The target is a phage head closure protein from Bacillota.

Target sequence: MRAADTVYFVVKGEDTYNDDTGCYESKEAVKTAASALVTDTGMERMNLLYGGINQKAKTIRLNSQYAEKFDYIEIDGQEYQVDMVRKYRHKMTIEVSGL

Starting antibody Fv, each chain numbered sequentially: VH: EVQLQQSGAELVKPGASVKLSCKASGYTSTNYLMYWVKQRPGQGPEWIGEIYVSDGDTKFNEKFKSKATLTVDKSSSTAYIQLSSLTSEDSAVYYCSSVYIDDETGDLIFYWGQGTTLTVSS VL: DVVMTQTPKFLLVSAGDRVTITCKASQSVYKGVAWYQQKPGQSPKLLIYYASTRHTGVPDRFTGSGYGTDFTFTISAVQAEDLAVYFCQQVTDSPYTFGGGTKLEIK

Backbone model:
């Protein structure tokens, strides 16, 4: 079994107007790392989620729940949207697809 | 295949207590939650509370915290709800529903009992 | 706990009408919504899960959509046998809470 993978929960930066400079400023995205098991999503689950094949789909399993809000997930530099989350006791499964 | 079998209908007087049961068959472990829901005619289910069968840990809807007591007997795979200080507002169908997570797929698997009708009448 | 707010509570329609029922979650549940049909005297029957996927054997007239907090269930052309209570359930985070239900009657 592979050692734990790393995923990043990302909160997007917002553009804000700076009265002092007269310009809009972008805040940087905030990324929080978590250890997870990342696999390609199986065919049965892809049919359930997407009604067919999605070659960019990933399934992320965590042994603890991530409680903070976030906008998307990053894995190996690639951005993924969250399609489904299942929380059960202390475990969490996240189904994602490529952006 | 998991099946949930609930105890038979109850007719009780106001002020009494009643204990309803839900027996699970087909589970090979105690790693599942048992839900209890109340349903009045023409309405959706109202969550009462849940119990984790492995350790008896419970969580309640605040509305029902003083009304309901949840227990489980692991050796018989039977969960119980006790309803106290019954009034006519407690007349409803009570369902148990179990849920576990498939460790391989991460899917939640739900099963429903057939329901137990409780009638509280003078 | 995630609160599921379901509307409307009651619908009286004619056969062939389009029915729309909504559920709003108090926080994001992603696609984690199931829709049930419950006919009088019966246990709930699963129609839709993961917001939009029909369960096996469910007719095409039943559809669902949504993501996040806003979810819609539609019957495209109501038939007499569709008389039932319909409700949503979020299946993302325990406790897996329910909408208050919609009673559908057909004239």
């Amino acid at each position: 079994m592979r050692a734990a993978d790393t995923v990043y929960f990302v909160v997007k930066g917002e553009d804000t107007y700076n009265d002092d400079t007269g310009c809009y400023e972008s805040k940087e995205a905030v990324k929080t790392a978590a250890s997870a098991l990342v696999t390609d999503t199986g065919m049965e689950r892809m049919n359930l989620l997407y009604g067919g094949i999605n070659q960019k789909a990933k399934t992320i399993r965590l042994n603890s729940q991530y409680a903070e809000k976030f906008d998307y997930i990053e894995i190996d530099g690639q951005e993924y949207q969250v399609d489904m989350v299942r929380k059960y006791r202390h475990k969490m499964t996240i189904e994602v697809s490529g952006l | 295949e998991v099946q949930l079998q609930q105890s038979g209908a109850e007719l009780v007087k106001p002020g009494a207590s009643v204990k309803l049961s839900c027996k699970a068959s087909g589970y090979t472990s105690t790693n599942y939650l048992m839900y209890w829901v109340k349903q009045r005619p023409g309405q959706g289910p109202e969550w009462i509370g849940e119990i984790y069968v492995s350790d008896g840990d419970t969580k309640f809807n605040e509305k029902f915290k003083s009304k309901a007591t949840l227990t489980v007997d692991k050796s018989s795979s039977t969960a119980y709800i006790q309803l106290s200080s019954l009034t006519s507002e407690d007349s409803a169908v009570y369902y148990c529903s179990s849920v576990y997570i498939d460790d391989e797929t991460g899917d939640l698997i739900f099963y429903w009992g057939q329901g137990t009708t409780l009638t509280v009448s003078s | 706990d995630v609160v599921m707010t379901q509307t409307p509570k009651f619908l009286l329609v004619s056969a062939g009408d389009r029915v729309t029922i909504t559920c709003k979650a108090s926080q994001s549940v992603y696609k984690g919504v199931a829709w049930y049909q419950q006919k009088p005297g019966q246990s709930p029957k699963l129609l839709i899960y993961y917001a939009s996927t029909r369960h096996t054997g469910v007719p095409d007239r039943f559809t669902g959509s949504g993501y996040g907090t806003d979810f819609t269930f539609t019957i495209s052309a109501v038939q007499a046998e569709d008389l039932a209570v319909y409700f949503c359930q979020q299946v993302t985070d325990s406790p897996y809470t329910f909408g208050g239900g919609t009673k559908l009657e057909i004239k």

Every structure and binding outcome described here was computed rather than measured.

The first variant carried heavy-chain V53P+D57F. Val53 had no steady target contact, while Asp57 formed a salt bridge with target Arg89. The variant was expected to fall far short of the parent sequence, here the starting design. It had no reliable pose, so the contacts could not explain the drop.

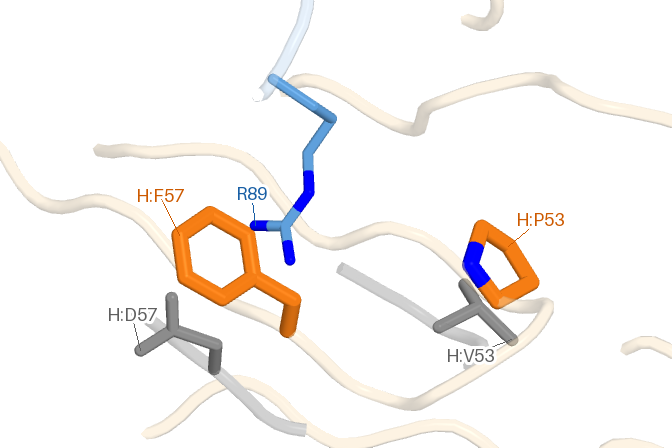
Heavy-chain V53P+D57F is overlaid on the parent pose near target Arg89, with old side chains gray, new ones orange and target residues blue. Only one of the repeated predictions is pictured each time, with dashes for its possible hydrogen bonds; the text follows the consensus of the predictions, so the two can differ.

Heavy-chain Y100A+T105L came with light-chain K31Q. Tyr100 grazed target Tyr88, Thr105 packed and hydrogen-bonded against target Arg45, and Lys31 bonded to the backbone of target Leu49 and Asp83. This was a weaker predicted binder, with no dependable placement. Disturbing contacts on both chains at once may have been costly.

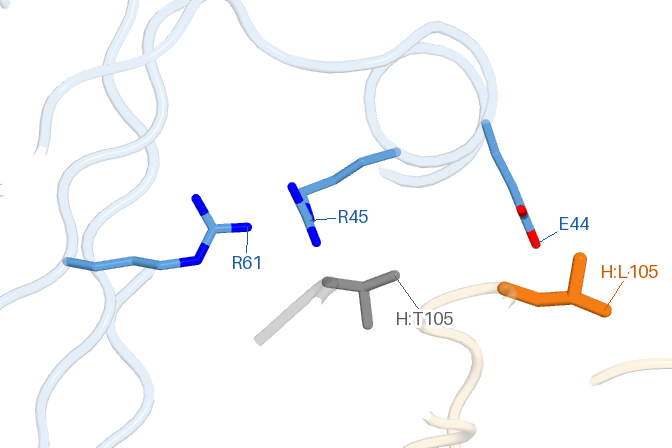
Heavy-chain T105L is overlaid on the parent pose beside target Glu44, Arg45 and Arg61.

Heavy-chain G106D was combined with light-chain Y50H+T92E. The Gly106 backbone bonded to target Arg86, Tyr50 lay against target Leu48, Leu49 and Met84, and Thr92 held the backbone of target Val85 and Lys87. Predicted affinity decreased sharply, and the binding mode was unresolved. The smaller, more polar histidine probably suited that hydrophobic patch poorly, though its effect was not isolated.

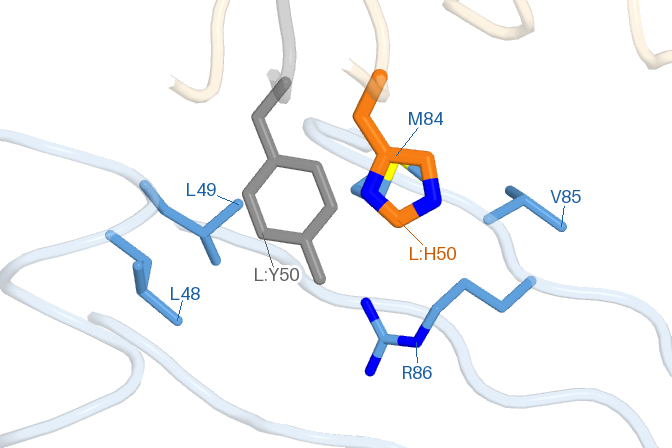
Light-chain Y50H is overlaid on the parent pose near target Leu48, Leu49 and Met84.

Heavy-chain D57E lengthened a salt-bridge partner of target Arg89, and light-chain Y30S removed a ring resting on target Val82, Met84 and Val85. The pair was expected to bind far less well than the parent sequence and gave no trustworthy pose. Glutamate kept the charge, so lost hydrophobic cover at position 30 seemed the likelier cause.

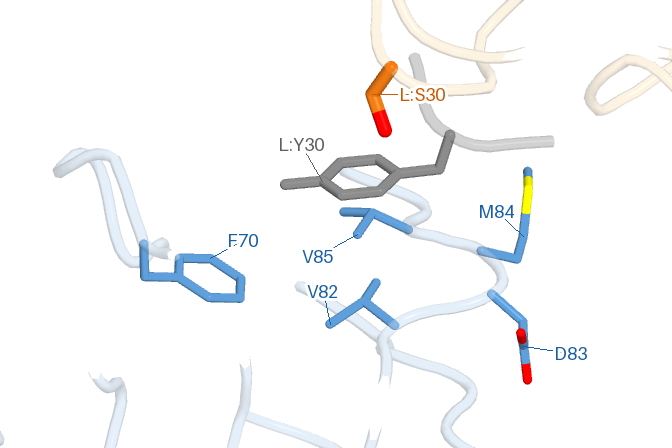
Light-chain Y30S is overlaid on the parent pose near target Val82, Met84 and Val85.

Heavy-chain N31D+D57F was joined by light-chain S94D+Y96F. Asn31 brushed target Tyr88, Asp57 paired with target Arg89, Ser94 brushed target Lys87, and Tyr96 bonded to that lysine's backbone. The variant was a stronger predicted binder and became the parent sequence. Phe57 packed on Arg89, while Asp94 made a backbone bond with Lys87 and packed on Tyr88. Asp31 and Phe96 made little or no contact. Heavy-chain Tyr52 gained Tyr88 and heavy-chain Asp103 gained target Arg45 and Arg86, although heavy-chain residues 104 to 106 lost backbone bonds. An aromatic ring can lie favorably against arginine, but D57F had also appeared in the first variant, so the credit belonged to the combination.

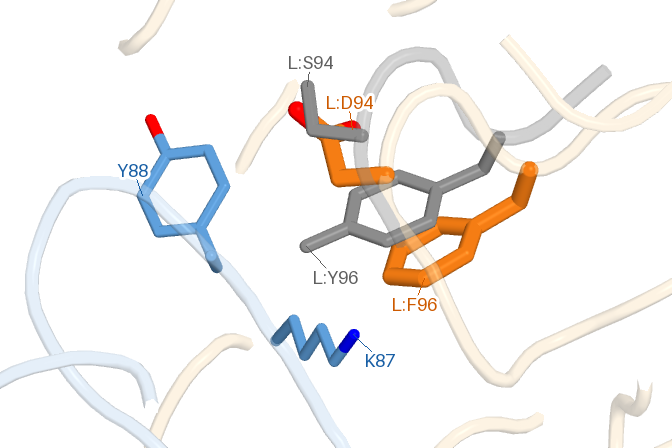
Light-chain S94D+Y96F is shown with target Lys87 and Tyr88.

Heavy-chain D103S and light-chain Y30F followed. Asp103 engaged target Arg45, Arg86 and Thr93, and Tyr30 packed on target Val82 and Val85. Modelled affinity decreased. Ser103 only skimmed target Arg61, whereas Phe30 kept both valines and added target Phe70. Losing the acid beside Arg86 was the more plausible cost.

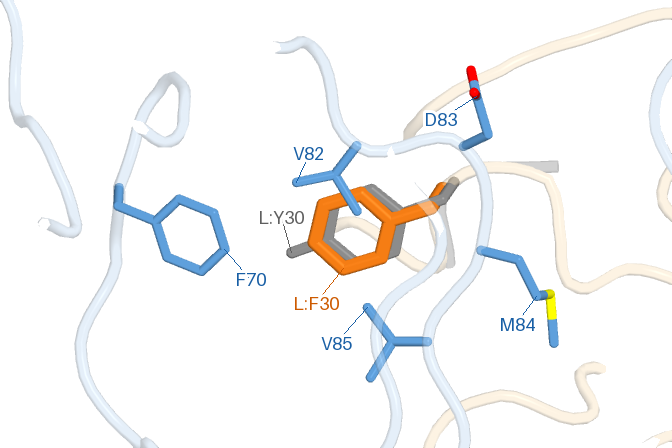
Light-chain Y30F is shown with target Phe70, Val82 and Val85.

Heavy-chain F57Y accompanied light-chain Y30N+K31R+D94E. Phe57 lay on target Arg89, Tyr30 on target Val82 and Val85, Lys31 against target Leu49 and Asp83, and Asp94 against target Lys87 and Tyr88. The variant was expected to trail the parent sequence by a wide margin, and its pose was uncertain. The least conservative mutation, Y30N, again put a small polar group over the valines, a possible reason.

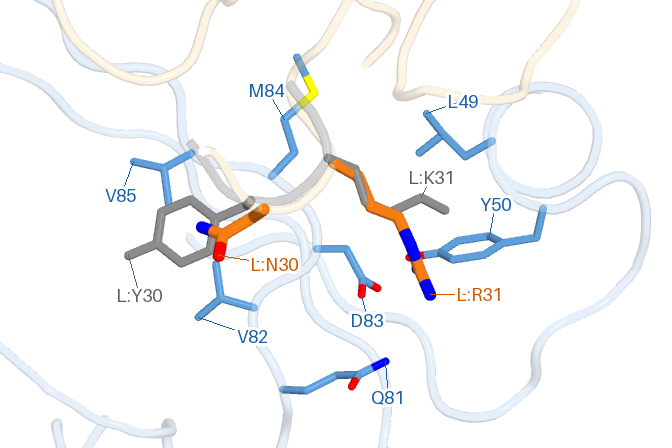
Light-chain Y30N+K31R is shown near target Leu49, Val82, Asp83 and Val85.

Heavy-chain Y52L was tested with light-chain V91S+F96M. Tyr52 packed on target Tyr88 and Arg89, while Val91 lightly touched target Met84 and Val85, and Phe96 target Lys87. The result was a weaker predicted binder. Leu52 retained only Arg89, and neither new light-chain residue made steady contact. Heavy-chain Leu33 also left Tyr88, and heavy-chain Asp103 lost target Arg86 and Thr93, which apparently outweighed new packing elsewhere.

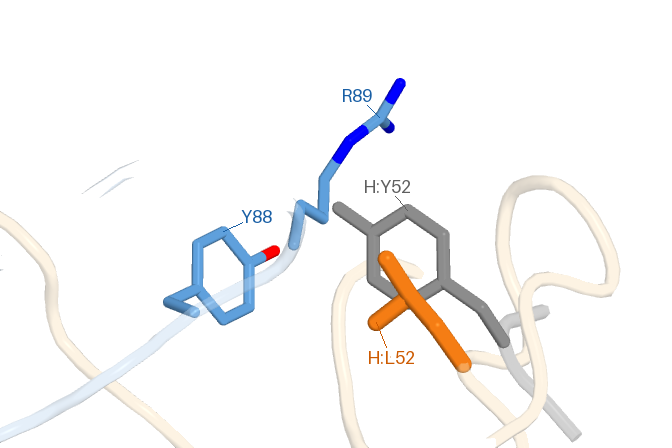
Heavy-chain Y52L is shown with target Tyr88 and Arg89.

Heavy-chain Y52L was then paired with light-chain D94S, changing two residues that packed on target Tyr88 and also touched target Arg89 and Lys87, respectively. Computed affinity decreased. Leu52 scarcely reached Arg89, and Ser94 had no lasting contact. The same heavy-chain Leu33 packing and Asp103 salt bridge disappeared, suggesting that the tyrosine at position 52 helped seat neighboring loops.

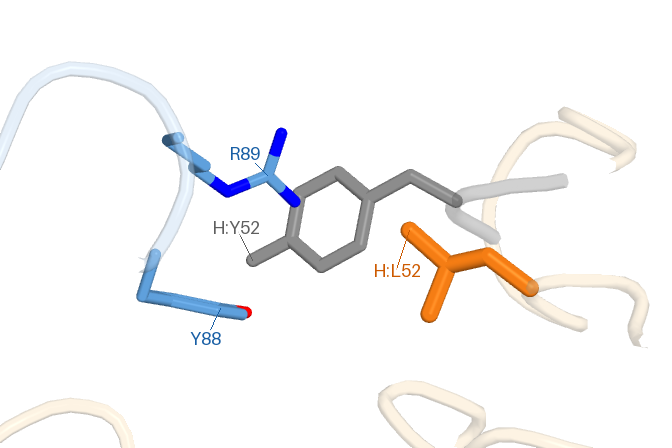
Heavy-chain Y52L, from the variant with light-chain D94S, is shown beside target Tyr88 and Arg89.

Heavy-chain L33K+I101V+L108H altered two residues packed on target Tyr88 and, at position 108, one packed on target Arg86. The variant was expected to surpass the parent sequence and replaced it. Val101 stayed on Tyr88, His108 packed on target Leu48, and Lys33 had no steady partner. Heavy-chain Asp102 gained a salt bridge with target Lys91, while light-chain Thr92 and Asp93 lost contacts. A better-seated CDR-H3 might explain the gain, but no single mutation could be credited.

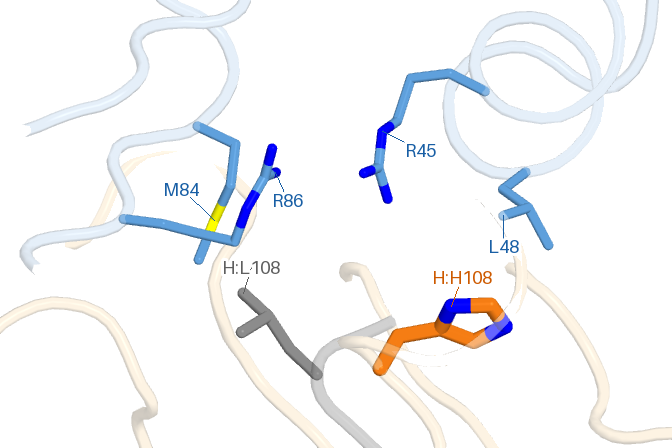
Heavy-chain L108H is shown with target Arg45, Leu48, Met84 and Arg86.

Heavy-chain D55G came with light-chain Y50Q+T53I+T92V. Asp55 paired with target Arg89, Tyr50 bonded to target Arg45 and covered target Leu48, Leu49 and Met84, Thr53 bonded to the Leu48 backbone, and Thr92 grazed Met84 and target Val85. This was a much weaker predicted binder that could not be placed reliably. Removing a charge, a ring and a hydrogen-bonding hydroxyl together probably cost too much.

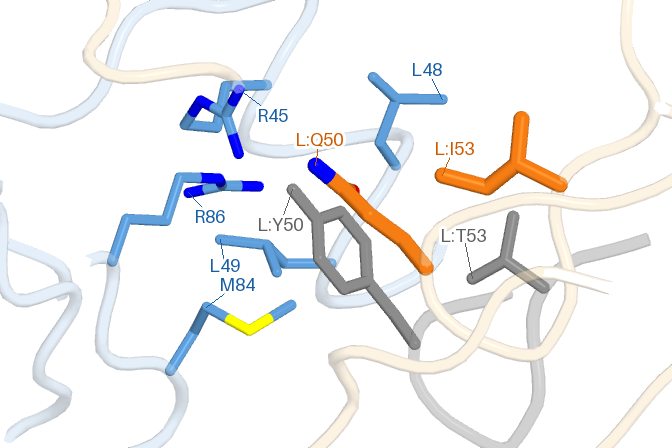
Light-chain Y50Q+T53I is shown near target Arg45, Leu48, Leu49 and Met84.

Heavy-chain V53P+G106T changed two residues with no steady target contact in the parent sequence. Predicted affinity increased, and both mutations were carried forward. Neither new residue made steady contact, but heavy-chain Phe57 added target His90, and heavy-chain Asp102 exchanged target Lys91 for Arg86 and Thr93. Proline and threonine restrict the backbone and may have favored useful loop shapes. V53P and D57F, unfavorable on the starting design, were now both present, so their value seemed to depend on context.

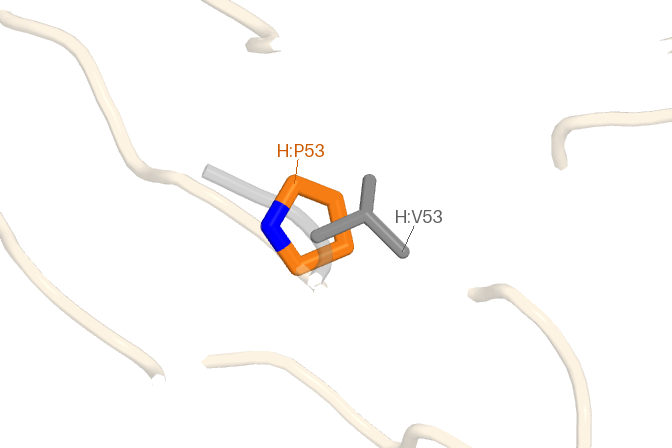
Heavy-chain V53P is shown, with no target residue near enough to draw.

Heavy-chain K33R and light-chain Y49W enlarged a residue that brushed target Lys87 and one that packed on target Leu48. The variant was expected to fall well short of the parent sequence. Both new residues kept those contacts, but the pose shifted, and heavy-chain Tyr52 and Ser54 lost their hydrogen bonds to target Arg89. Tyr52 also left target Tyr88. The added bulk may have displaced the antibody.

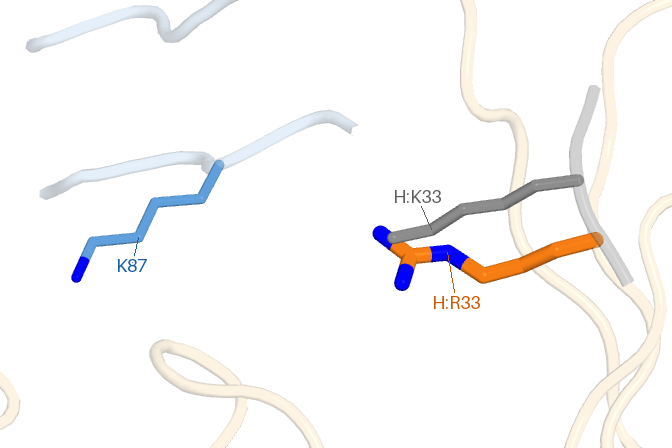
Heavy-chain K33R is shown with target Lys87.

Heavy-chain Y52E+V101I+D107E was combined with light-chain Y30V. Tyr52 held target Tyr88 and Arg89, Val101 packed on Tyr88, Asp107 bridged target Arg45 and Arg86, and Tyr30 covered target Val82, Asp83 and Val85. The variant was a far weaker predicted binder, with a shifted pose. Glu52 paired with Arg89, and Ile101 and Val30 still packed. Glu107, however, lost both salt bridges and approached target Glu44, where repulsion likely contributed to the drop.

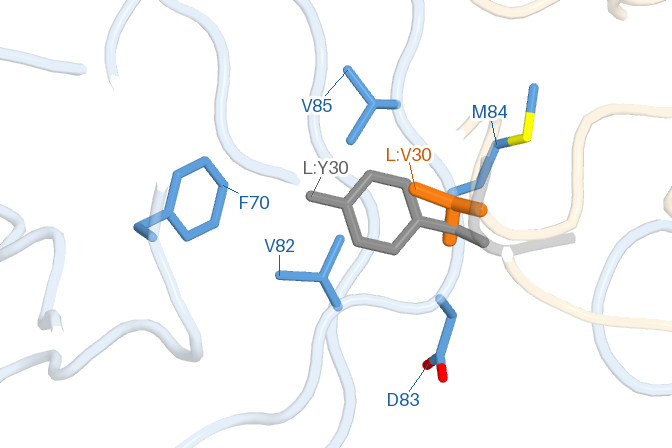
Light-chain Y30V is shown with target Val82, Asp83, Met84 and Val85.

Heavy-chain Y52F+D102F removed the hydroxyl from a residue bonded to the backbone of target Arg89 and replaced an acid engaging target Arg61, Arg86, Tyr88 and Thr93. Modelled affinity decreased steeply. Phe52 kept its packing on Tyr88 and Arg89 without the hydrogen bond, while Phe102 made no steady contact. Losing a carboxylate between two arginines was probably the larger penalty.

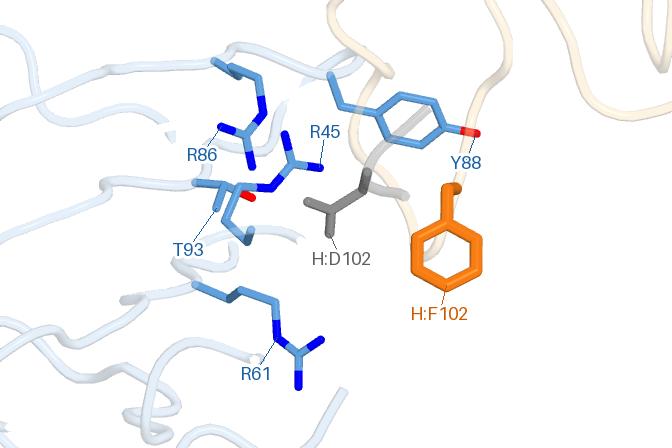
Heavy-chain D102F is shown with target Arg61, Arg86, Tyr88 and Thr93.

Heavy-chain Y52Q+D103Y accompanied light-chain G32Y+V91I. Tyr52 held target Tyr88 and Arg89, whereas Asp103 only grazed target Arg45, Gly32 target Asp83 and Met84, and Val91 Met84 and target Val85. The variant was expected to bind much less well than the parent sequence, and no clear pose emerged. Losing the ring at position 52 or crowding the interface with new tyrosines could each have contributed.

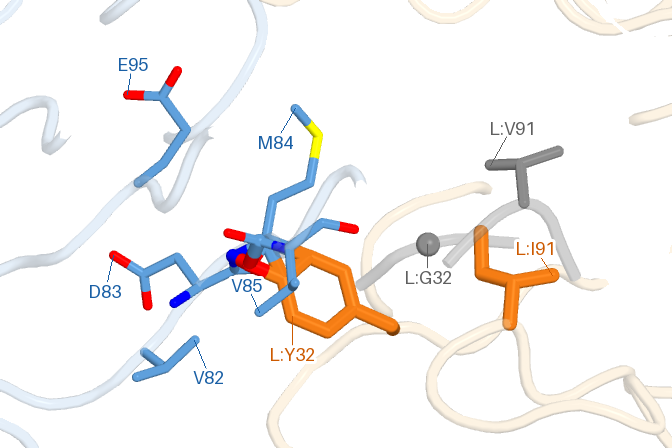
Light-chain G32Y+V91I is shown near target Asp83, Met84 and Val85.

Heavy-chain Y52F was joined by light-chain T92K+D93F. Tyr52 packed on target Tyr88 and bonded to target Arg89, Thr92 brushed target Val85 and Lys87, and Asp93 formed a salt bridge with Lys87. This was a far weaker predicted binder, without a settled pose. Removing an acid and adding a lysine beside Lys87 plausibly turned attraction into repulsion.

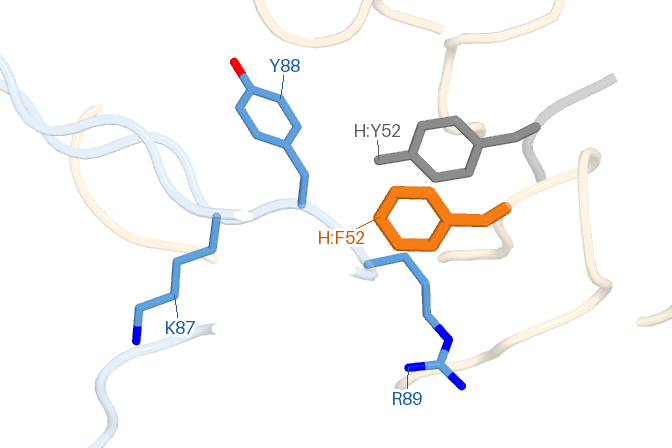
Heavy-chain Y52F is shown with target Lys87, Tyr88 and Arg89.

Heavy-chain Y100N+V101P came with light-chain V91I+D93E. Tyr100 skimmed target Tyr88, Val101 packed on it, Val91 skimmed target Met84 and Val85, and Asp93 paired with target Lys87. Computed affinity decreased greatly. Glu93 preserved the salt bridge and Ile91 packed on Met84, but Asn100 and Pro101 made no steady contact. Heavy-chain Asp102 lost its bonds to target Arg61 and Tyr88, suggesting that CDR-H3 had been distorted.

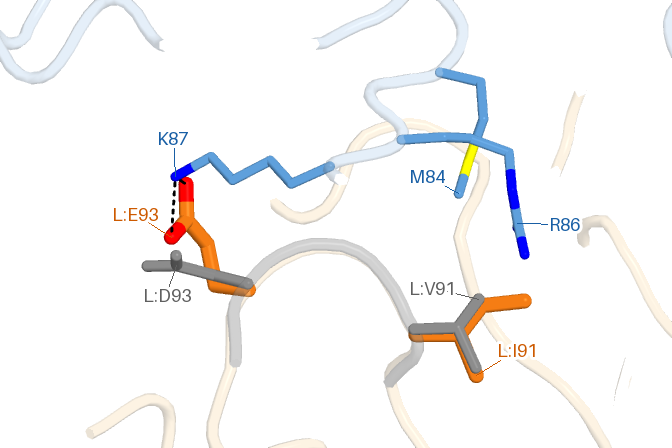
Light-chain V91I+D93E is shown with target Met84, Arg86 and Lys87.

The best design overall carried heavy-chain N31D+L33K+V53P+D57F+I101V+G106T+L108H and light-chain S94D+Y96F. It was predicted to bind far better than the starting design, with a confidently modelled interface.

Final sequence: VH: EVQLQQSGAELVKPGASVKLSCKASGYTSTDYKMYWVKQRPGQGPEWIGEIYPSDGFTKFNEKFKSKATLTVDKSSSTAYIQLSSLTSEDSAVYYCSSVYVDDETTDHIFYWGQGTTLTVSS VL: DVVMTQTPKFLLVSAGDRVTITCKASQSVYKGVAWYQQKPGQSPKLLIYYASTRHTGVPDRFTGSGYGTDFTFTISAVQAEDLAVYFCQQVTDDPFTFGGGTKLEIK

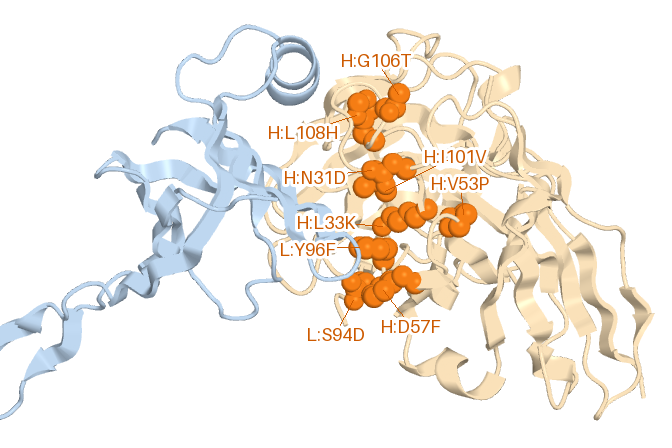
The whole final complex is shown with the target pale blue, the binder pale orange and side chains that differ from the start as orange spheres.

The predictions favored short acids against the target's basic residues: heavy-chain Asp102 between Arg61 and Arg86, heavy-chain Asp107 between Arg45 and Arg86, heavy-chain Asp55 at Arg89, and light-chain Asp93 at Lys87. Around target Tyr88, Arg89 and His90, they favored heavy-chain Tyr52 with both ring and hydroxyl, an aromatic heavy-chain Phe57, and a branched hydrophobic residue at heavy-chain 101. The target's hydrophobic patches suited light-chain tyrosines, with Tyr30 over Val82 and Val85, Tyr49 on Leu48, and Tyr50 over Leu48, Leu49 and Met84. Light-chain Lys31, Thr53 and Tyr67 added hydrogen bonds to the target backbone.

The predictions disfavored replacing heavy-chain Tyr52 or light-chain Tyr30 or Tyr50, lengthening heavy-chain Asp107 near target Glu44, stripping acids from the arginine cluster, and adding positive charge beside target Lys87. Because mutations always came in groups, these preferences remained inferences, as did the benefit of restricting loop shape at heavy-chain 53 and 106.